The target is a glutathione transferase from an amphipod crustacean (Amphipoda), possibly a single domain of it.

Target sequence: MLKYYYDLMSQPCRAIYIFLNKTKIPYEKCKVDLKSGEHLRGDFKDIHPFNLVPAINDSGFKLIESVAILRYLCRKYPEYIDDHWYPQDVAKQALVDQYMEWQHSNIRFHGSLFFRHKILIPMMTGDPPRESSVERYRTGLESVLKQFEDYWLKDSKFVAGQEISIADILAVCELYQPALAGYNVFTDHPRLSAWHELVKSELNPEFDEANVIFNKLRAMQDLPKL

Starting nanobody, numbered sequentially like the target: QVQLQESGGGLVQAGGSLRLSCAASGTSIKFFNMGWYRQAPGKERELVAGISWDGDTNYADSVKSRFTISRDNAKNTVYLQMNSLKPEDTAVYYCAASFIFEPGKIYWGQGTQVTVSS

Predicted structure:
Amino acid sequence: MLKYYYDLMSQPCRAIYIFLNKTKIPYEKCKVDLKSGEHLRGDFKDIHPFNLVPAINDSGFKLIESVAILRYLCRKYPEYIDDHWYPQDVAKQALVDQYMEWQHSNIRFHGSLFFRHKILIPMMTGDPPRESSVERYRTGLESVLKQFEDYWLKDSKFVAGQEISIADILAVCELYQPALAGYNVFTDHPRLSAWHELVKSELNPEFDEANVIFNKLRAMQDLPKL
Amino acid sequence: QVQLQESGGGLVQAGGSLRLSCAASGTSIKFFNMGWYRQAPGKERELVAGISWDGDTNYADSVKSRFTISRDNAKNTVYLQMNSLKPEDTAVYYCAASFIFEPGKIYWGQGTQVTVSS
């Protein structure tokens, strides 16, 4: 039995949630939050040694890290997975992997630093954001978004080619982190905007289901719907 | 740096009431999910009541209708109103907090003893 431990507040968790529901891989939902107490059961540290999400337990096989989990699901459950999600063709698979490796130090890193300094630190301290820090991390994020526009989406409908893959699912969920901080990820970036609509069209209704809490948090900040 | 301090515990007769308070410092609780847990001797710590950052509540079946969790974000405090207390409610009660963007990390208070005599 595949068990998925998640919290939809976490962007990589939303990516895996969307993928599992879109592909219809059978799994047990193990929501991790204070109300459920799931992570306080005696065995949770045995599932994720750092008490984080996402994590899976597939009949005793335990795995962490969102990229590893997505690749594992594609390889373990091929009867549920159309080939375009993670192509068996070596060259096409390498292009998916190229994005998955690039994004760690680029989209995730710069998106998380901007979000941390604009939102998380002020939430924790009650102090306003430090403007010099926000501007520094805004600049890093913008540079990465231009690389996304100018390389990844230059000649492709999707980040790794002409068909949607697990790379697009992770990418759209990761980009929602700086967007939650009010950053104009899509409005000021026309290729990202067009790609965003294509990805949503491919992933709905599962995409909207996974993003209910994201939309609630944006509404509380008086930010428009994306 | 996040610190939780419980108060309001004590000895009470069956059928009585107590109100527990959990004062937080080192952070605003506005974007935290908060909860009360309890641990009786020889038993595992169990969820009693939870209240999400956006106000949604949940209760263990054993305390439903008798206990009420609430939060006052302006005072940075969470409360547990415990009515119709029973001897089986005797335990150390712990305040718990989890930041919405760090769901696997739980901050715990030191606990406050509640003893219900028959």

All structures and binding effects described here, however plausible, are predictions rather than measurements.

The first candidate changes the nanobody at two places, F32K in CDR1 and D54P in CDR2. F32 rests against target M124, and D54 forms a salt bridge with target K216. Computed binding goes down sharply, and no reliable pose emerges. Lysine brings charge to a hydrophobic contact, while proline cannot make the salt bridge and restricts the backbone, so either could be responsible.

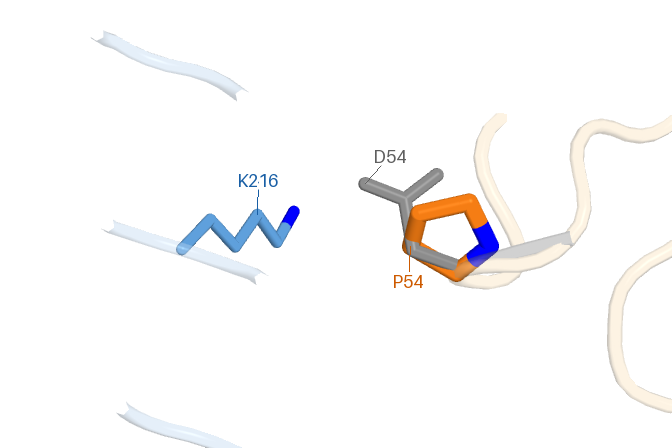
D54P, overlaid on the earlier design's pose near target K216, with the old side chain gray, the new one orange and the target blue. Throughout, dashed lines are the polar contacts of just the one model drawn; the text counts only contacts that most of the models share.

Again from the starting design, the second candidate makes G35A in CDR1 and D56E in CDR2. G35 only grazes target L34, and D56 does the same with target K35. Computed binding holds about level, and neither change is kept. A35 and the nanobody's A96 now pack on L34, but its Y37 stops doing so, and E56 remains marginal. Contacts seem to be exchanged with little net gain.

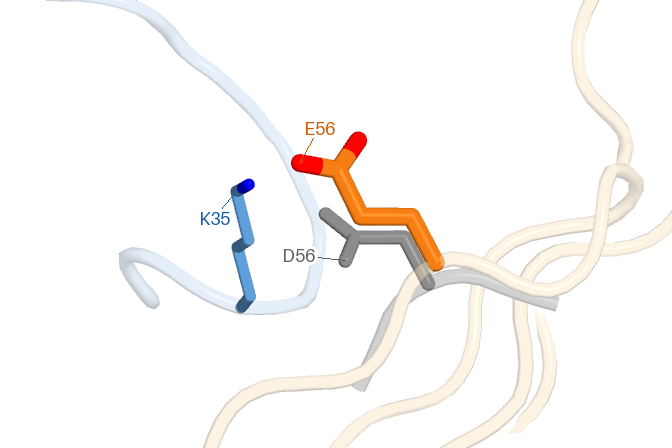
D56E beside target K35.

The third candidate alters CDR3 with I100Q and G104V. I100 lies against target M9 and L217, while G104 brushes target H39 and N51. Computed binding drops steeply, leaving no dependable model of the complex. Polar glutamine is probably a poor partner for two hydrophobic side chains, and valine may forbid a backbone shape that glycine allows.

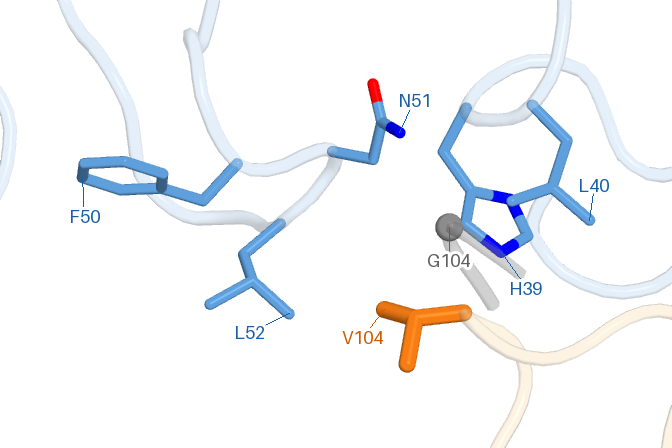
G104V near target H39, L40 and N51.

Next come N33D in CDR1 and N58W in CDR2. N33 packs against target L34, and N58 touches target K35 and hydrogen-bonds to its backbone. Computed binding goes up, making this the best design so far. W58 covers both L34 and K35, whereas D33 hardly reaches L34 and framework L47 leaves K35. A broad ring lying along a leucine and the carbon chain of a lysine could repay the lost hydrogen bond, although D33 may also contribute.

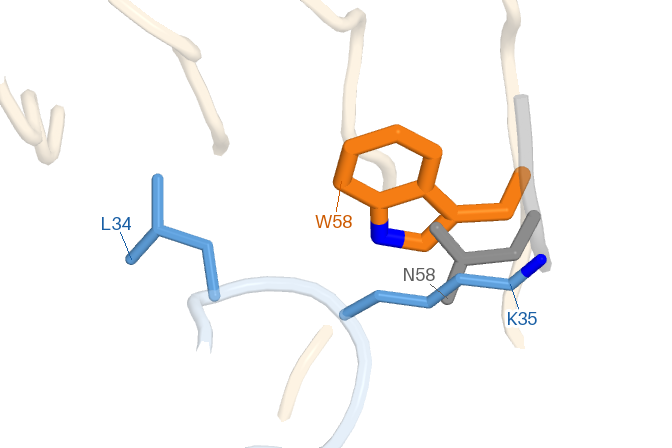
N58W with target L34 and K35.

Building on that design, the fifth candidate tries F31L in CDR1 and W58D. F31 sits on target M123, and W58 on target L34 and K35. This pair sends computed binding down and is discarded. L31 keeps M123 and adds target L217, but D58 retains only K35. The nanobody's D56 gains a salt bridge to K35, while its T27 and S28 lose their hydrogen bonds to the target's M124 backbone, T27 switching to M123. The new charge pairing apparently cannot offset the loss of two aromatic rings and the accompanying shifts.

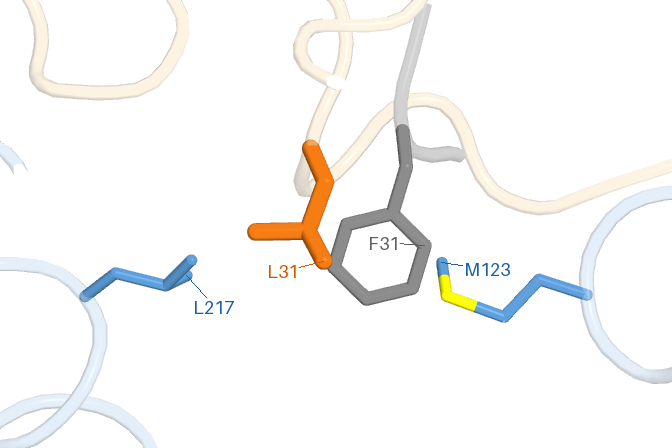
F31L with target M123 and L217.

The sixth candidate introduces S28M in CDR1 and S52Y in CDR2. S28 shares a backbone-to-backbone hydrogen bond with target M124, and S52 has no stable contact. Up goes computed binding, and this becomes the best design so far. M28 preserves the hydrogen bond and adds packing on target M124 and G126, while Y52 just skims target D33. Elsewhere, the nanobody's F31 reaches target Q221, its Y37 trades packing on target L34 and L40 for packing and a hydrogen bond at G37, and its W58 slips off L34. Methionine's added nonpolar contact is an appealing explanation, but tyrosine may help resettle the interface.

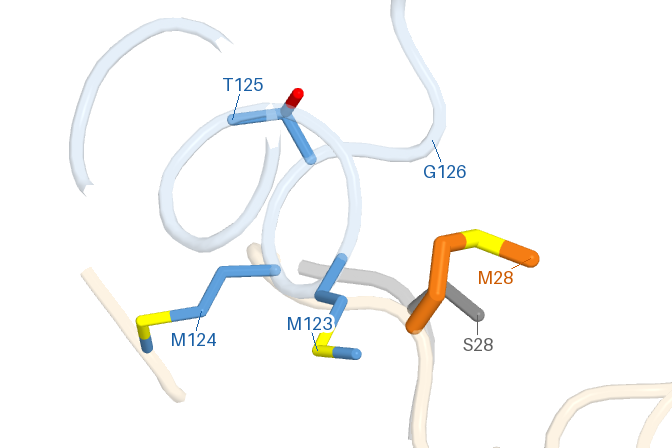
S28M beside target M123, M124, T125 and G126.

With both changes carried forward, the seventh candidate makes F99K and F101Y in CDR3. F99 contacts target L120, M123 and M124, and F101 nestles among target M9, F115, L120, M123, L180 and L217. Computed binding goes far down, with no convincing pose. Burying a charge or a hydroxyl costs favorable interactions with water, and these nonpolar surroundings likely offer little in return.

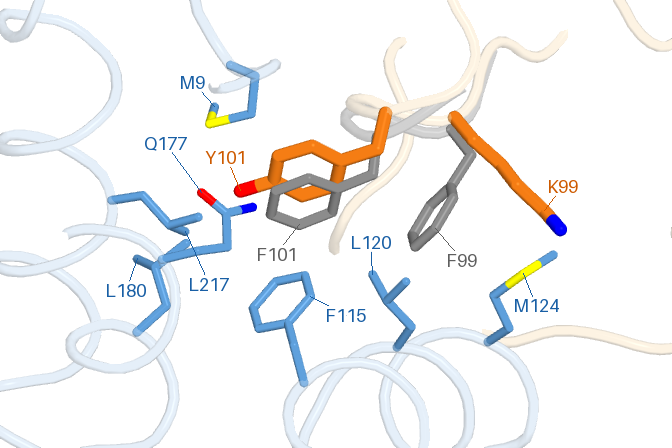
F99K and F101Y overlaid on the earlier design's pose, among target M9, F115, L120, M124 and L180.

The eighth candidate pairs F101V with I106K, also in CDR3. F101 occupies the hydrophobic pocket just described, while I106 lightly touches target D33, L34, G37 and R41. The result is a large fall in computed binding and no trustworthy pose. Valine is nonpolar but probably too small to fill the pocket, and lysine may be unwelcome near R41.

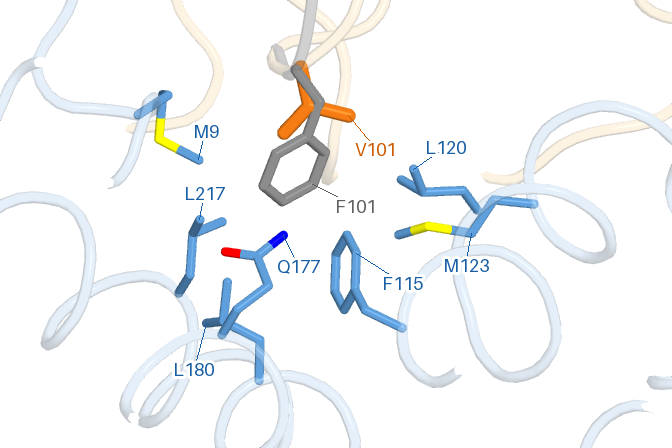
F101V among target M9, F115, L120, M123, L180 and L217.

In the ninth candidate, CDR3 receives I100V and K105E. I100 spans target M9 and L217, and K105 sits at the fringe of target R41 and N51. Computed binding goes down a long way. V100 keeps M9 but loses L217, and E105 only grazes N51. The nanobody's Y37 loses its contacts with target G37 and E38, though its E102 gains a salt bridge to target R116. Valine may be too short here, and the charge reversal could add to the disturbance.

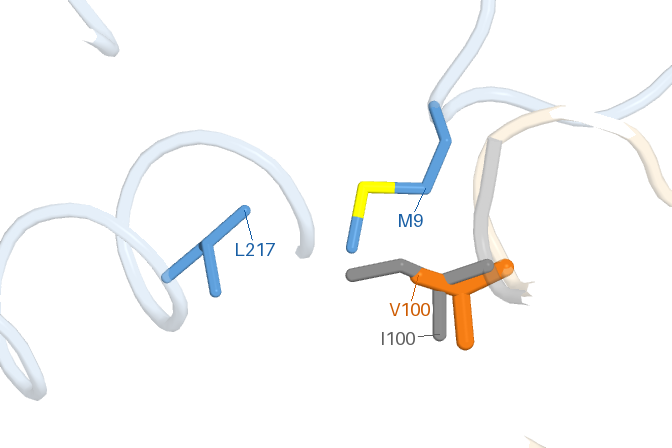
I100V with target M9 and L217.

The tenth candidate combines G50A in CDR2 with I106T. G50 has a faint contact with target L34, and I106 skirts target D33, L34, G37 and R41. Computed binding declines. Neither new residue keeps a lasting contact, and the nanobody's M28, F31 and Y37 lose links to target G126, Q221 and G37, respectively. These peripheral positions may help set the binding angle, but the local contacts do not explain the result.

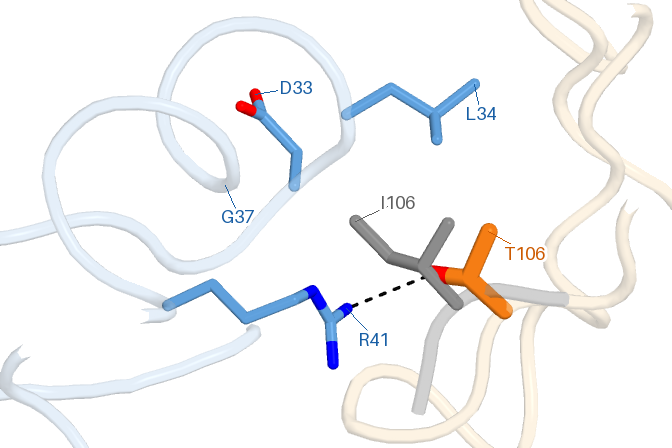
I106T near target D33, L34, G37 and R41.

G35L and I100Q make up the eleventh candidate. G35 is barely in reach of target L34, while I100 packs on target M9 and L217. Computed binding plunges, and no pose can be assigned with confidence. Leucine may crowd a site that accepted alanine. Both candidates containing Q100 have now lost their pose, which casts suspicion on polarity there without isolating it.

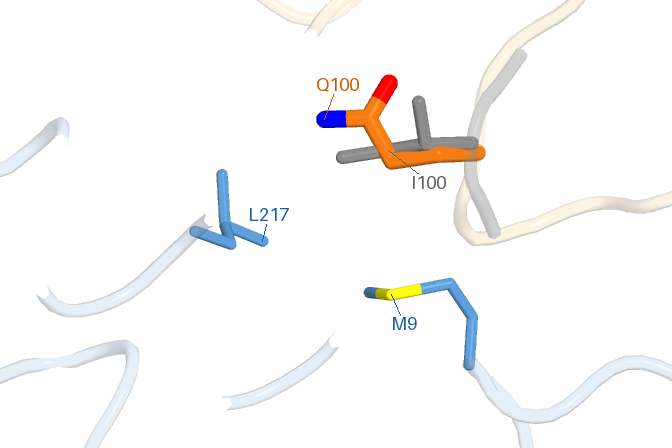
I100Q with target M9 and L217.

The twelfth candidate restores two starting residues through M28S and W58N. M28 packs on target M124 and G126 and holds the backbone hydrogen bond to M124, while W58 lies along target K35. Computed binding goes down. S28 makes only glancing contact with target M123 and M124, and N58 still touches K35. The nanobody's Y52 gains a hydrogen bond to target D33, but its F31 and Y37 lose packing. Since nanobody D33 and Y52 remain, at least one of M28 and W58 appears to be useful.

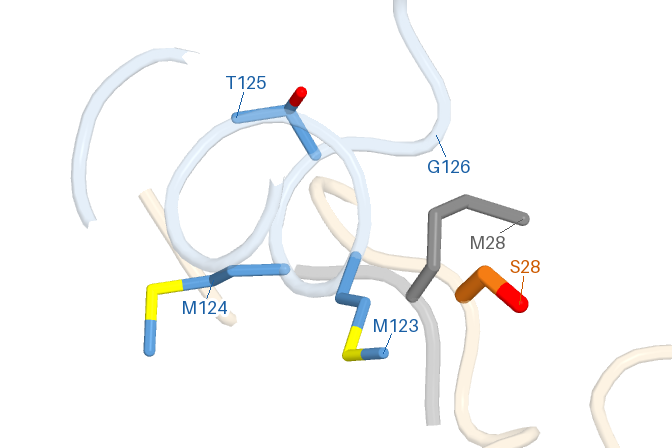
M28S beside target M123, M124, T125 and G126.

The thirteenth candidate carries W53Q in CDR2 and A96S in CDR3. W53 spreads over target M9, I213, K216, L217 and M220, whereas A96 scarcely meets target L34. A steep loss of computed binding follows, with no settled pose. Removing tryptophan from so broad and mostly hydrophobic a patch is the likelier cause, though serine is not tested alone.

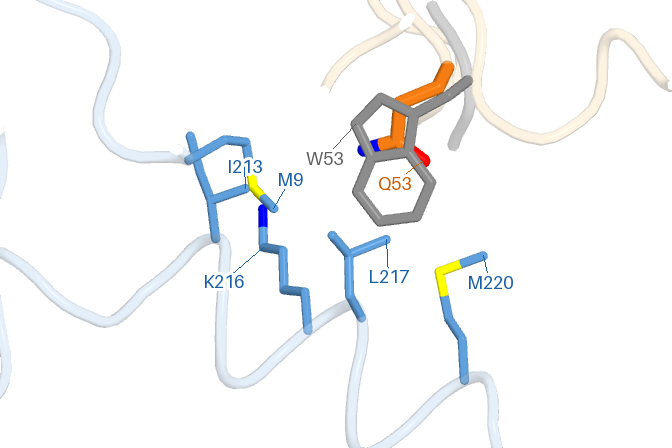
W53Q against target M9, I213, K216, L217 and M220.

The fourteenth candidate substitutes leucine twice, with D33L and I106L. The nanobody's D33 brushes target L34, and its I106 lies loosely by target D33, L34, G37 and R41. Computed binding goes down heavily, and the complex has no reliable pose. Such light contacts give no clear explanation, though either residue might support the shape of its loop.

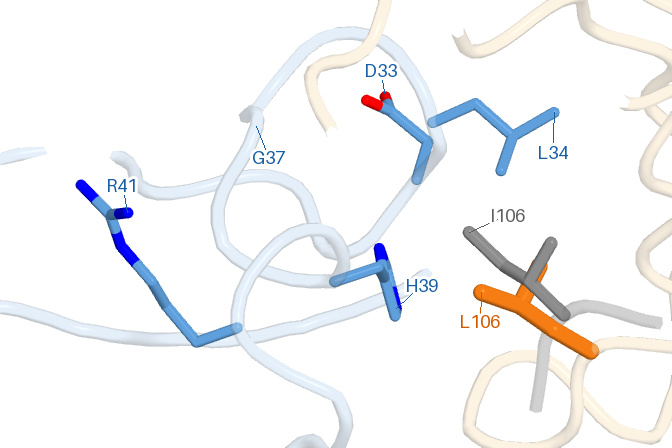
I106L near target D33, L34, G37, H39 and R41.

The fifteenth candidate tests W53L together with P103I in CDR3. W53 covers target M9 and the helix bearing I213, K216, L217 and M220, and P103 rests on target D7 and V32. Here computed binding falls by a wide margin. L53 retains only L217 and M220, while I103 adds target S10 and V53 to the old contacts. The nanobody's M28 and Y37 also lose target G126 and G37. Like glutamine, leucine probably cannot replace tryptophan's broad face, and losing proline may loosen CDR3 despite the extra contacts.

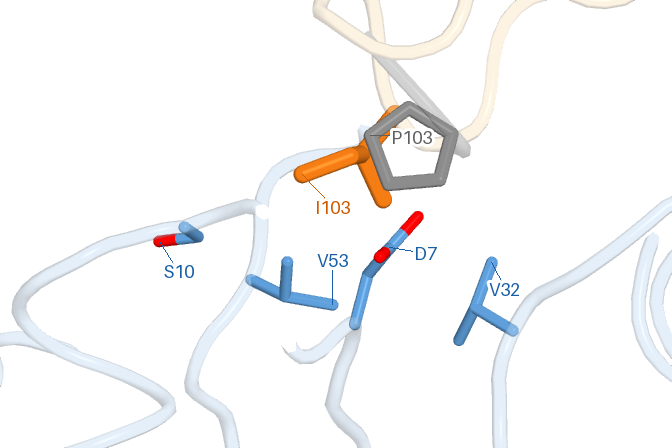
P103I among target D7, S10, V32 and V53.

The sixteenth candidate joins D56S to I100V. D56 now lies at the edge of target K216, and I100 contacts target M9 and L217. Computed binding goes down. S56 has no persistent contact, V100 barely reaches M9, and the nanobody's W53, D54 and P103 lose target I213, M220 and V32, respectively. Both V100 candidates lose L217, suggesting that isoleucine's extra carbon matters, although each carries a second change.

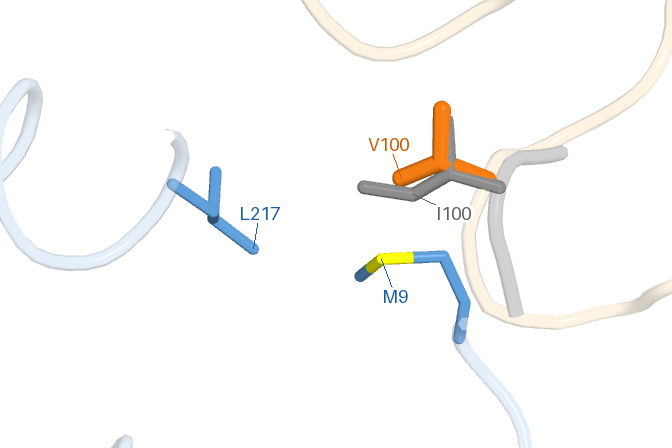
I100V beside target M9 and L217.

The best design overall is the sixth candidate, carrying S28M, N33D, S52Y and N58W. Its computed binding is far above that of the start, and its interface is predicted with moderate confidence.

Final sequence: QVQLQESGGGLVQAGGSLRLSCAASGTMIKFFDMGWYRQAPGKERELVAGIYWDGDTWYADSVKSRFTISRDNAKNTVYLQMNSLKPEDTAVYYCAASFIFEPGKIYWGQGTQVTVSS

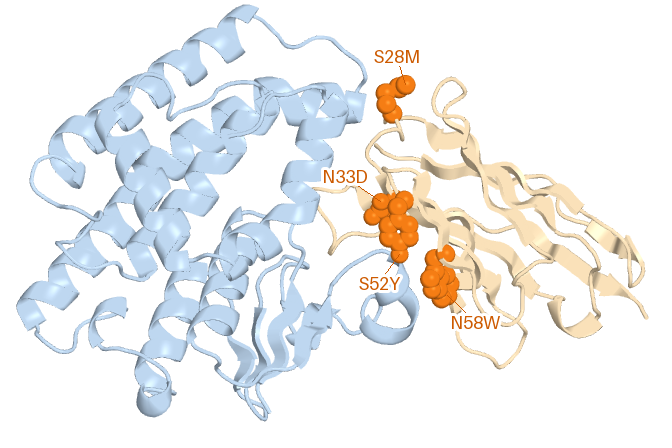
The final complex, with the target pale blue, the nanobody pale orange and the side chains that differ from the start as orange spheres.

For this target, the predictions favor a hydrophobic core supplied by nanobody F99, I100 and F101, which meets target M9, F115, L120, M123, M124, L180 and L217. They also favor a broad aromatic at nanobody position 53 against the target's I213 to M220 helix, with acidic D54 beside target K216. Around this core, the preferred design places M28 and F31 near target M123 and M124, W58 along target K35, and Y37 hydrogen-bonded to the backbone from target L34 to E38. Because changes came in pairs, these individual roles are inferences. The predictions argue against polar, charged or smaller side chains in the core, against replacing P103 or G104, and against assuming that lightly touching positions such as I106 are free to change.